# Editing a nanobody against prefoldin subunit beta

Target, prefoldin subunit beta: MEMDQETQAKIQELQSYEQNLQALLMQKQAFQMELSETENALKEITSSNEDVFKIVGNIMIKSDKNKIEEDLRKKKDLMDLRLKSIEKQEADLAKQADELKKEVMKKIK

Starting nanobody (both chains numbered sequentially): QVQLQESGGGLVQAGGSLRLSCAASGSTFREIIRGWYRQAPGKEREQVAGIASSGSTIYADSVKGRFTISRDNDTVYLQMNSLKPEDTAVYYCAAEVLDVGVGGVSITYWGQGTQVTVSS

Structure prediction before any mutation:
Amino acid sequence: MEMDQETQAKIQELQSYEQNLQALLMQKQAFQMELSETENALKEITSSNEDVFKIVGNIMIKSDKNKIEEDLRKKKDLMDLRLKSIEKQEADLAKQADELKKEVMKKIK
Amino acid sequence: QVQLQESGGGLVQAGGSLRLSCAASGSTFREIIRGWYRQAPGKEREQVAGIASSGSTIYADSVKGRFTISRDNDTVYLQMNSLKPEDTAVYYCAAEVLDVGVGGVSITYWGQGTQVTVSS
């Protein structure tokens, strides 16, 4: 295998970018799932007059519906902010990886 | 890994202004939110404001229109105007960073806190 050291270093750097992108994707998916669960809980609590319960440790406790709704809305806003940040980081990293990939491909026949 | 240093706290009369600063050192790679929390005696710590790496912001309802969060590189600021006695608290800078280690979850780093006291 006869590639120069500069090209080998760039290939390793590209692999690192791709690993970081995969990690971001996994974390984005986890936050998206939690956001979806939060949105579903908000939908149920706003459309129902049934009692609301909250899990504290291993115990289920009847709770104030208005307080729970407020907490869920704050959680949703925070999750939205997290996702916007992850999406920007993903886009920036993908752009850097694409630029490096083009550079490496020019040096490989 | 991330260390946060707050500054700008102090004593101010109601209606006055203060500007808090939060400088980060260490690796801020994968920081997703930097923000401010506050805790008054006998109360739970509450989020005051946050700024995403995208530039988007959030604010607690109690401070909207009076407080502004902003960022310049590794330093985040909280401009606090029209201060009220109920704003009296220890203000903490927090940085939420994606943890690429075991589990791939986020970790929140906290500063030591800075006291803000608003006299009537």
């Amino acid at each position: 295998m006869e590639m120069d050291q500069e090209t080998q270093a760039k290939i390793q750097e590209l692999q690192s970018y791709e690993q970081n992108l995969q990690a971001l994707l996994m974390q984005k998916q986890a936050f998206q799932m939690e956001l979806s669960e939060t949105e579903n809980a908000l939908k149920e609590i706003t459309s129902s007059n049934e009692d609301v319960f909250k899990i504290v440790g291993n115990i289920m406790i009847k709770s104030d519906k208005n307080k729970i709704e407020e907490d869920l809305r704050k959680k949703k806003d925070l999750m939205d902010l997290r996702l916007k940040s992850i999406e920007k980081q993903e886009a920036d990293l993908a752009k850097q990886a694409d630029e490096l990939k083009k550079e490496v491909m020019k040096k490989i026949k | 890994q991330v260390q946060l240093q707050e500054s700008g706290g102090g004593l101010v009369q109601a209606g006055g202004s203060l500007r808090l600063s939060c400088a980060a050192s260490g690796s801020t790679f994968r920081e997703i939110i930097r923000g401010w929390y506050r805790q008054a005696p006998g109360k739970e710590r509450e989020q005051v404001a946050g700024i995403a790496s995208s530039g988007s912001t959030i604010y607690a309802d109690s401070v909207k229109g009076r407080f502004t969060i902003s960022r310049d590189n590794d330093t985040v600021y909280l401009q606090m105007n029209s201060l009220k006695p109920e704003d009296t608290a220890v203000y903490y800078c927090a940085a939420e960073v994606l943890d690429v280690g075991v589990g791939g979850v986020s970790i929140t780093y906290w500063g030591q806190g800075t006291q803000v006291t608003v006299s009537s």

Nothing here is measured: every structure and every effect on binding is a computed prediction.

## Mutant 1

Is the nanobody with I32→R, S53→G and D99→E a stronger binder?

Prediction: No, far weaker. In the parent, here the starting design, I32 (CDR1) packs against target R82 and S85. Both I32 and S53 (CDR2) hydrogen-bond to target S85, and D99 (CDR3) bonds through its backbone to target Q27. The mutant cannot be placed reliably. Arginine may be repelled by target R82, and glycine lacks serine's hydroxyl, but neither effect is isolated.

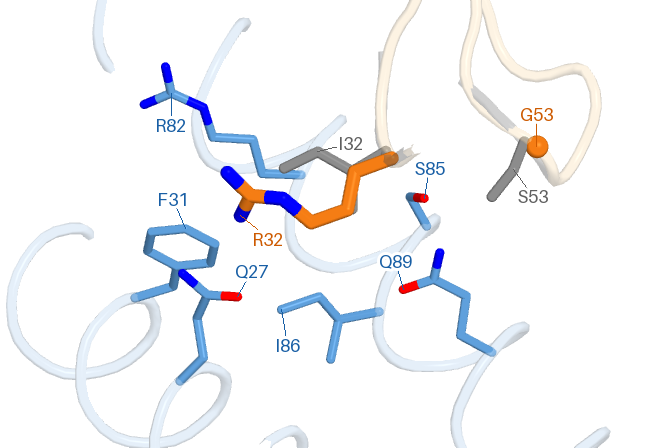
I32→R and S53→G near target R82 and S85, with old side chains gray, new ones orange and target residues blue. Only one of the repeated predictions is pictured each time, with dashes for its possible hydrogen bonds; the discussion ignores those that don't recur across predictions.

## Mutant 2

How is binding affected by R30→G in CDR1?

Prediction: Negatively. Arginine packs and hydrogen-bonds with target N20, whereas glycine only grazes target Q89. Binder F29 takes over the N20 packing and other contacts shift, leaving the cause uncertain.

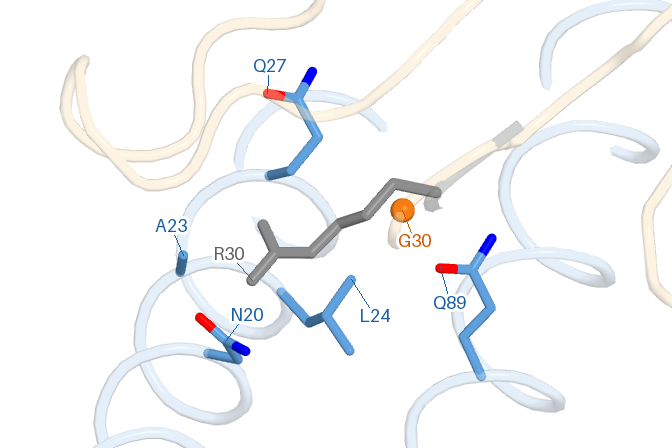
R30→G with target N20 and Q89.

## Mutant 3

Is I32→L with S54→K favourable or unfavourable for binding?

Prediction: Unfavourable. The parent's I32 rests on target R82 and S85, and its S54 (CDR2) on target K84 and K88. No dependable pose emerges for the mutant. A lysine beside two others suggests repulsion, though either edit could be responsible.

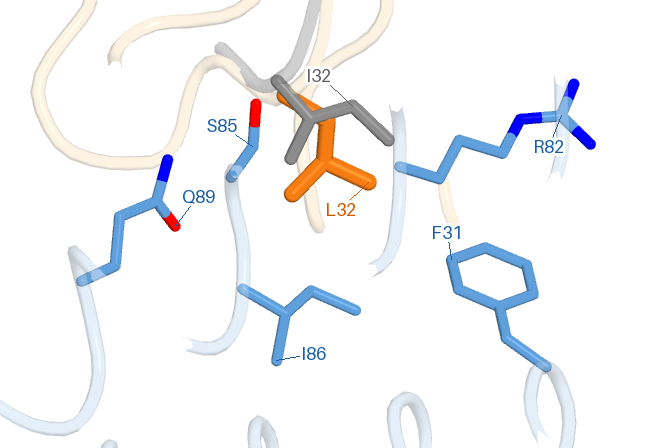
I32→L near target F31, R82 and S85.

## Mutant 4

Does I58→E in CDR2 make a stronger binder?

Prediction: No, a weaker one. Glutamate keeps isoleucine's contact with target L81 but brings a negative charge close to target D77, a likely penalty. Binder G104 also loses its backbone bond to target Q27.

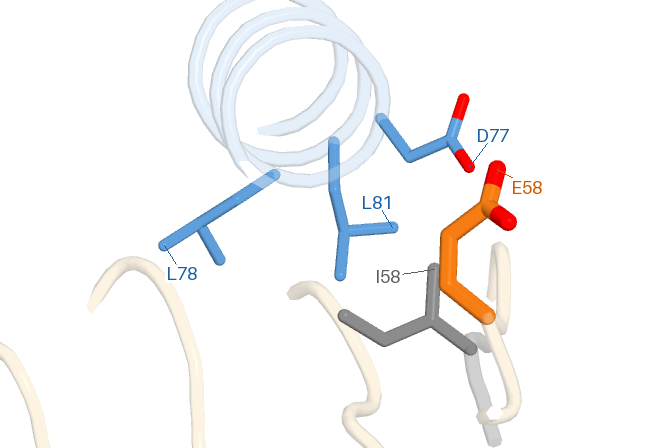
I58→E beside target D77 and L81.

## Mutant 5

What does S56→V in CDR2 do to binding?

Prediction: It weakens it. Serine only brushes target L81 and K84, while valine packs against both. The added contact does not explain the loss.

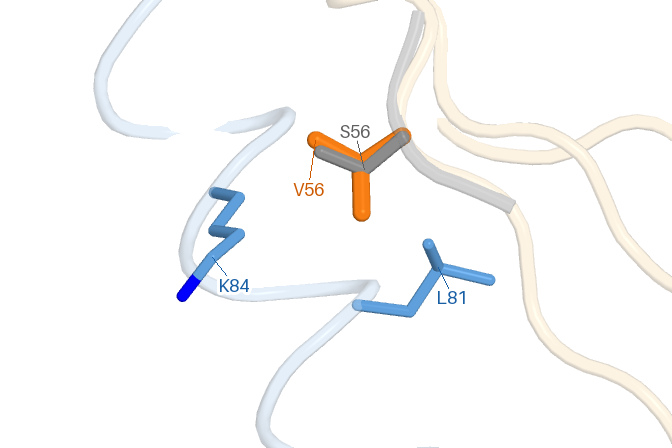
S56→V with target L81 and K84.

## Mutant 6

Is I33→V in CDR1 favourable or unfavourable?

Prediction: Favourable. Valine, one carbon smaller, still packs against target L81 and R82. Binder I32 gains contact with target F31, although binder R30 stops packing on target N20 and binder G104 loses its bond to target Q27. The smaller side chain may let the loop settle better. This mutant becomes the parent.

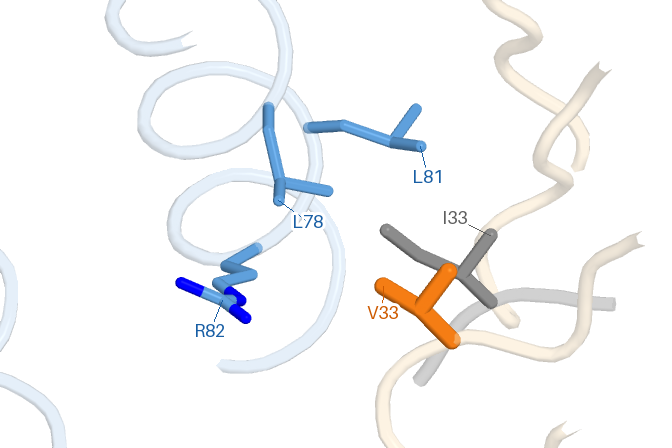
I33→V with target L81 and R82.

## Mutant 7

Is the mutant with I32→W, S53→Y and G103→M a stronger binder?

Prediction: No, it is weaker. Tryptophan keeps target F31 but trades R82 for Q27 and I86. Tyrosine bonds to target S85 through its backbone, packs along S85, K88 and Q89, and hydrogen-bonds to D92. Position 103 (CDR3) stays peripheral, and binder E96 stops packing on target R82. Looser coverage of that arginine may outweigh the new contacts.

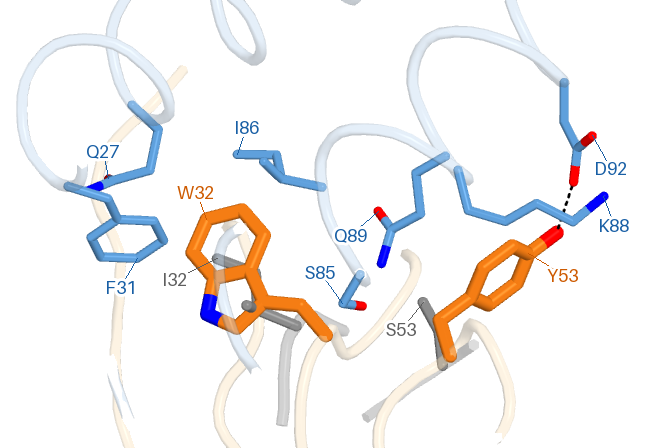
I32→W and S53→Y with target F31, S85, K88 and D92.

## Mutant 8

How is binding affected by R30→G now that the parent carries V33?

Prediction: Negatively again. Here arginine merely skims target Q89 and L93, and glycine skims Q89. These contacts explain little; glycine's flexibility might unsettle the loop.

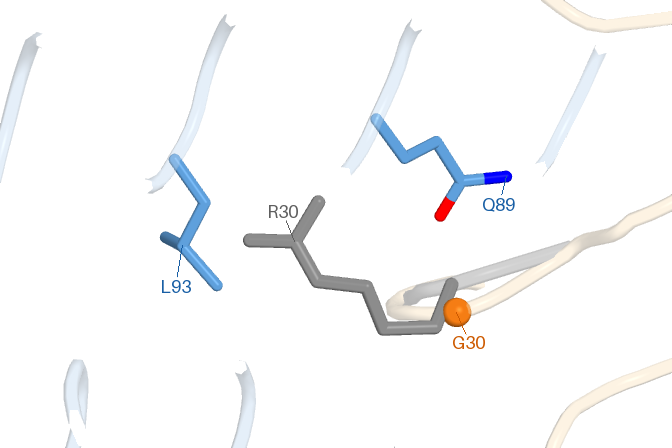
R30→G with target Q89 and L93.

## Mutant 9

Is I32→L alone favourable or unfavourable?

Prediction: Neither; it looks neutral. Leucine keeps the packing on target F31 and the backbone bond to S85, exchanging R82 for I86. Either aliphatic shape seems to fit, which casts suspicion on the lysine in mutant 3. The parent keeps I32.

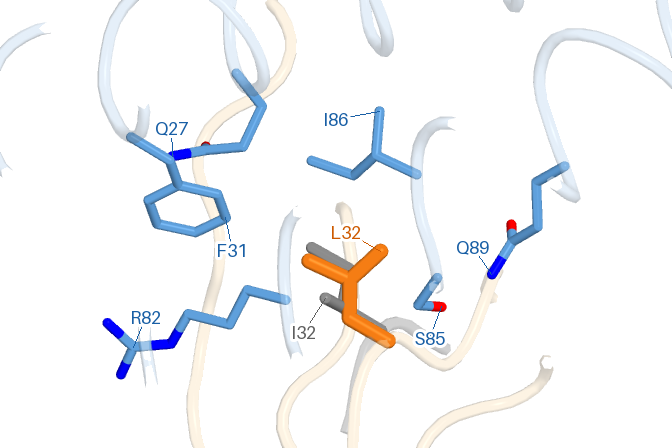
I32→L among target F31, R82, S85 and I86.

## Mutant 10

Does L98→V in CDR3 give a stronger binder?

Prediction: No, it binds about as well. Both side chains cover target A23, L24 and Q27, so the shorter one apparently suffices, although binder E96 stops packing on target R82. The parent keeps L98.

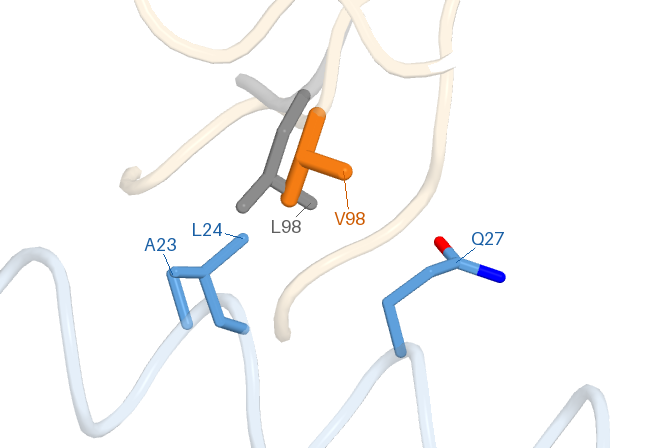
L98→V with target A23, L24 and Q27.

## Mutant 11

How do S54→D and V100→F together affect binding?

Prediction: Positively. Aspartate, like serine, packs against target K88, now offering an opposite charge. In CDR3, phenylalanine keeps valine's contacts with target N20 and A23 and reaches the hydrophobic L24. Binder S53 also gains packing on target S85. Either edit could help, and both enter the new parent.

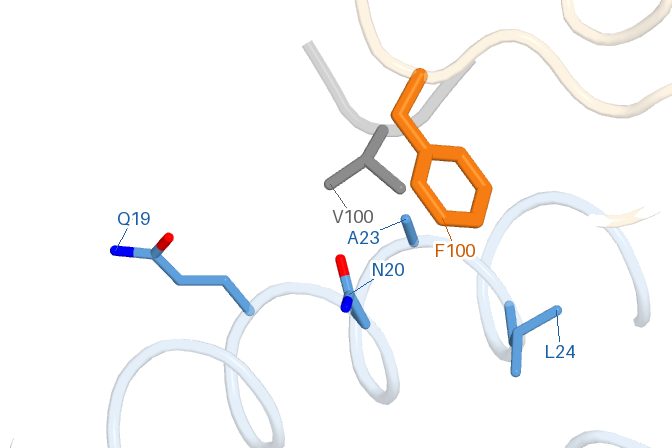
V100→F with target N20, A23 and L24.

## Mutant 12

Is the combination E31→N, D54→E and E96→Y favourable or unfavourable?

Prediction: Strongly unfavourable. In the parent, E31 (CDR1) bonds through its backbone to target Q89, D54 meets target K88, and E96 (CDR3) forms a salt bridge with target R82. The mutant has no trustworthy pose. Tyrosine cannot make that bridge, a plausible cause that the other edits leave unconfirmed.

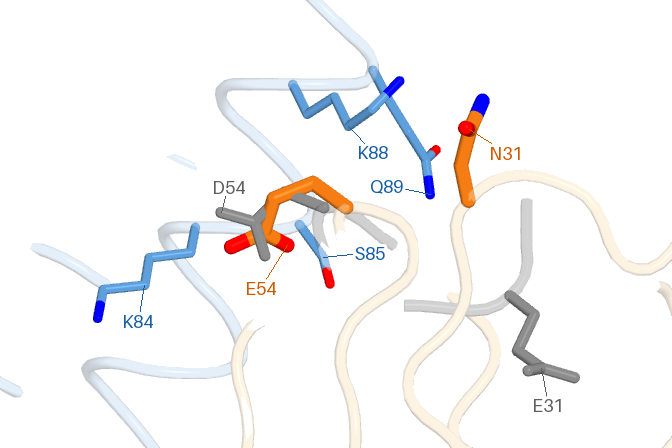
E31→N and D54→E laid onto the parent's pose, near target K88 and Q89.

## Mutant 13

Is the mutant with F29→V, R30→G and S53→L a stronger binder?

Prediction: No, about the same. CDR1 positions 29 and 30 make little contact before or after. Leucine at 53 keeps the backbone bond to target S85 and replaces serine's other hydrogen bonds with packing along S85 and Q89, perhaps an even trade. Binder E31 and D54 lose their target contacts. The parent stays.

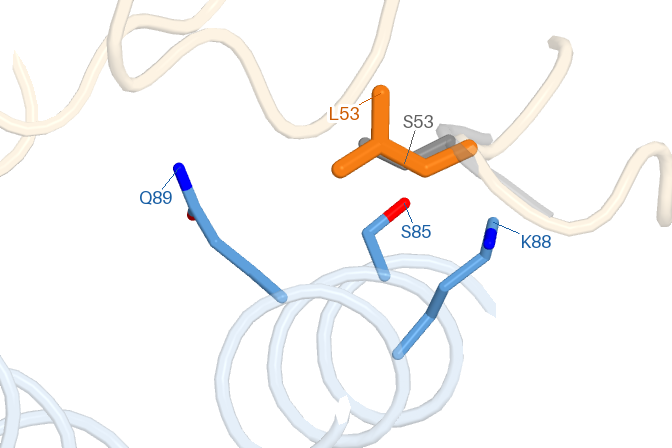
S53→L with target S85 and Q89.

## Mutant 14

How is binding affected by S56→A?

Prediction: Negatively. Serine lightly touches target L81 and K84; alanine, only L81. Binder S53 loses its packing and backbone bond with target S85, and binder I32 leaves target F31, despite a new salt bridge from binder E46 to target K74. Since valine also fares worse, serine's hydroxyl may help shape CDR2.

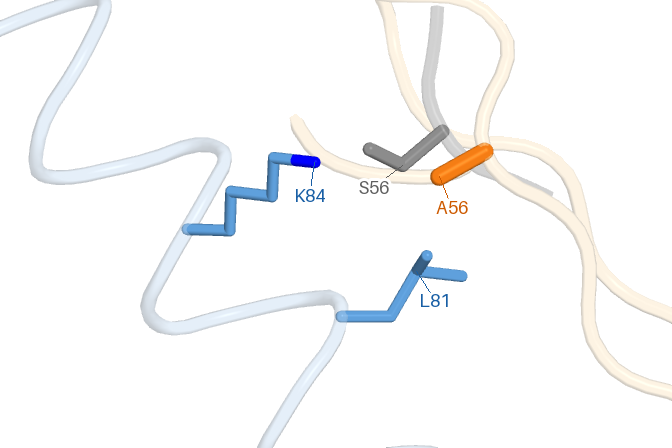
S56→A with target L81 and K84.

## Mutant 15

Are R30→G, I32→L and S106→L together favourable or unfavourable?

Prediction: Favourable. Position 30 remains marginal, while binder F29 gains target L93. Leucine at 32 retains isoleucine's contacts and adds target I86. In CDR3, serine at 106 hardly reaches the target, but leucine packs against its F31 and R82. Earlier single edits at 30 and 32 bring no gain, so L106 is a likely contributor, though never tested alone. All three enter the new parent.

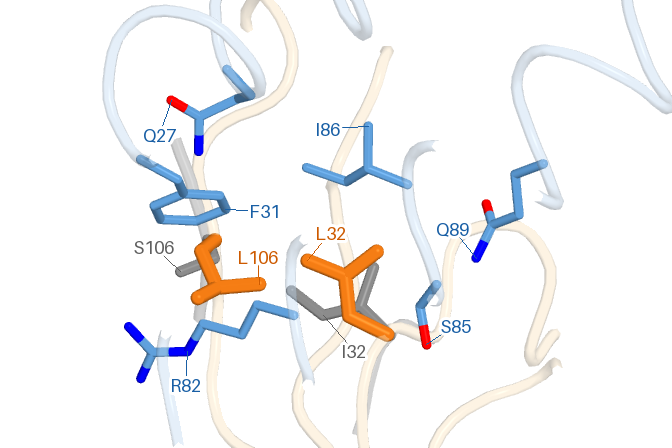
I32→L and S106→L around target F31, R82 and I86.

## Mutant 16

Do D54→N and L106→N make a stronger binder?

Prediction: No, a weaker one. Asparagine at 54 still packs against target K88 but lacks the complementary charge. Polar asparagine at 106 largely gives up leucine's hold on target F31 and R82. Either loss could matter, and the parent stays.

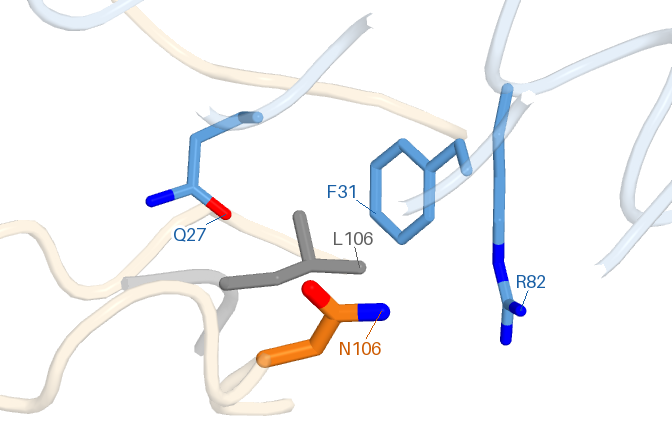
L106→N with target F31 and R82.

## What the target wants

The best design is mutant 15, carrying R30→G, I32→L, I33→V, S54→D, V100→F and S106→L, and it is predicted to bind far better than the start.

Final sequence: QVQLQESGGGLVQAGGSLRLSCAASGSTFGELVRGWYRQAPGKEREQVAGIASDGSTIYADSVKGRFTISRDNDTVYLQMNSLKPEDTAVYYCAAEVLDFGVGGVLITYWGQGTQVTVSS

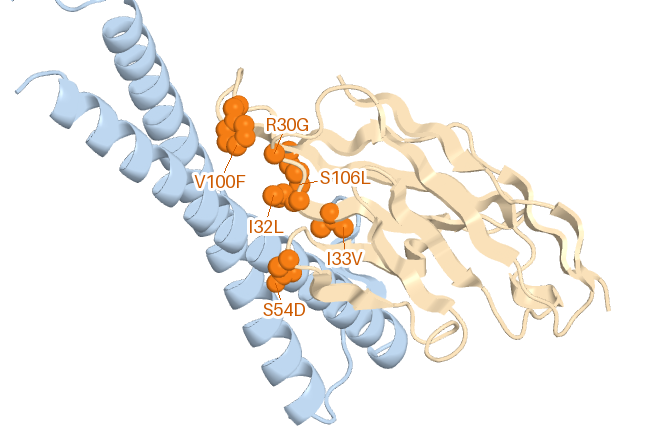
The final complex, target pale blue and binder pale orange, with changed side chains as orange spheres.

The predictions favor hydrophobic side chains across the target's helices: leucine or isoleucine at binder 32 and leucine at 106 around target F31 and R82, valine at 33 and isoleucine at 58 against target L81, and an aliphatic 98 with an aromatic 100 along the target's N20 to Q27 stretch.

They also favor keeping binder E96 paired with target R82, D54 beside target K88, serine at 56, and the backbone bonds from binder 32 and 53 to target S85. Avoid an acid at binder 58 and, more tentatively, positive charge at 32 or 54 and large aromatics at 32 and 53 together. Glycine at 30 is carried along without evidence that it helps, and extra contacts alone do not ensure better predicted binding.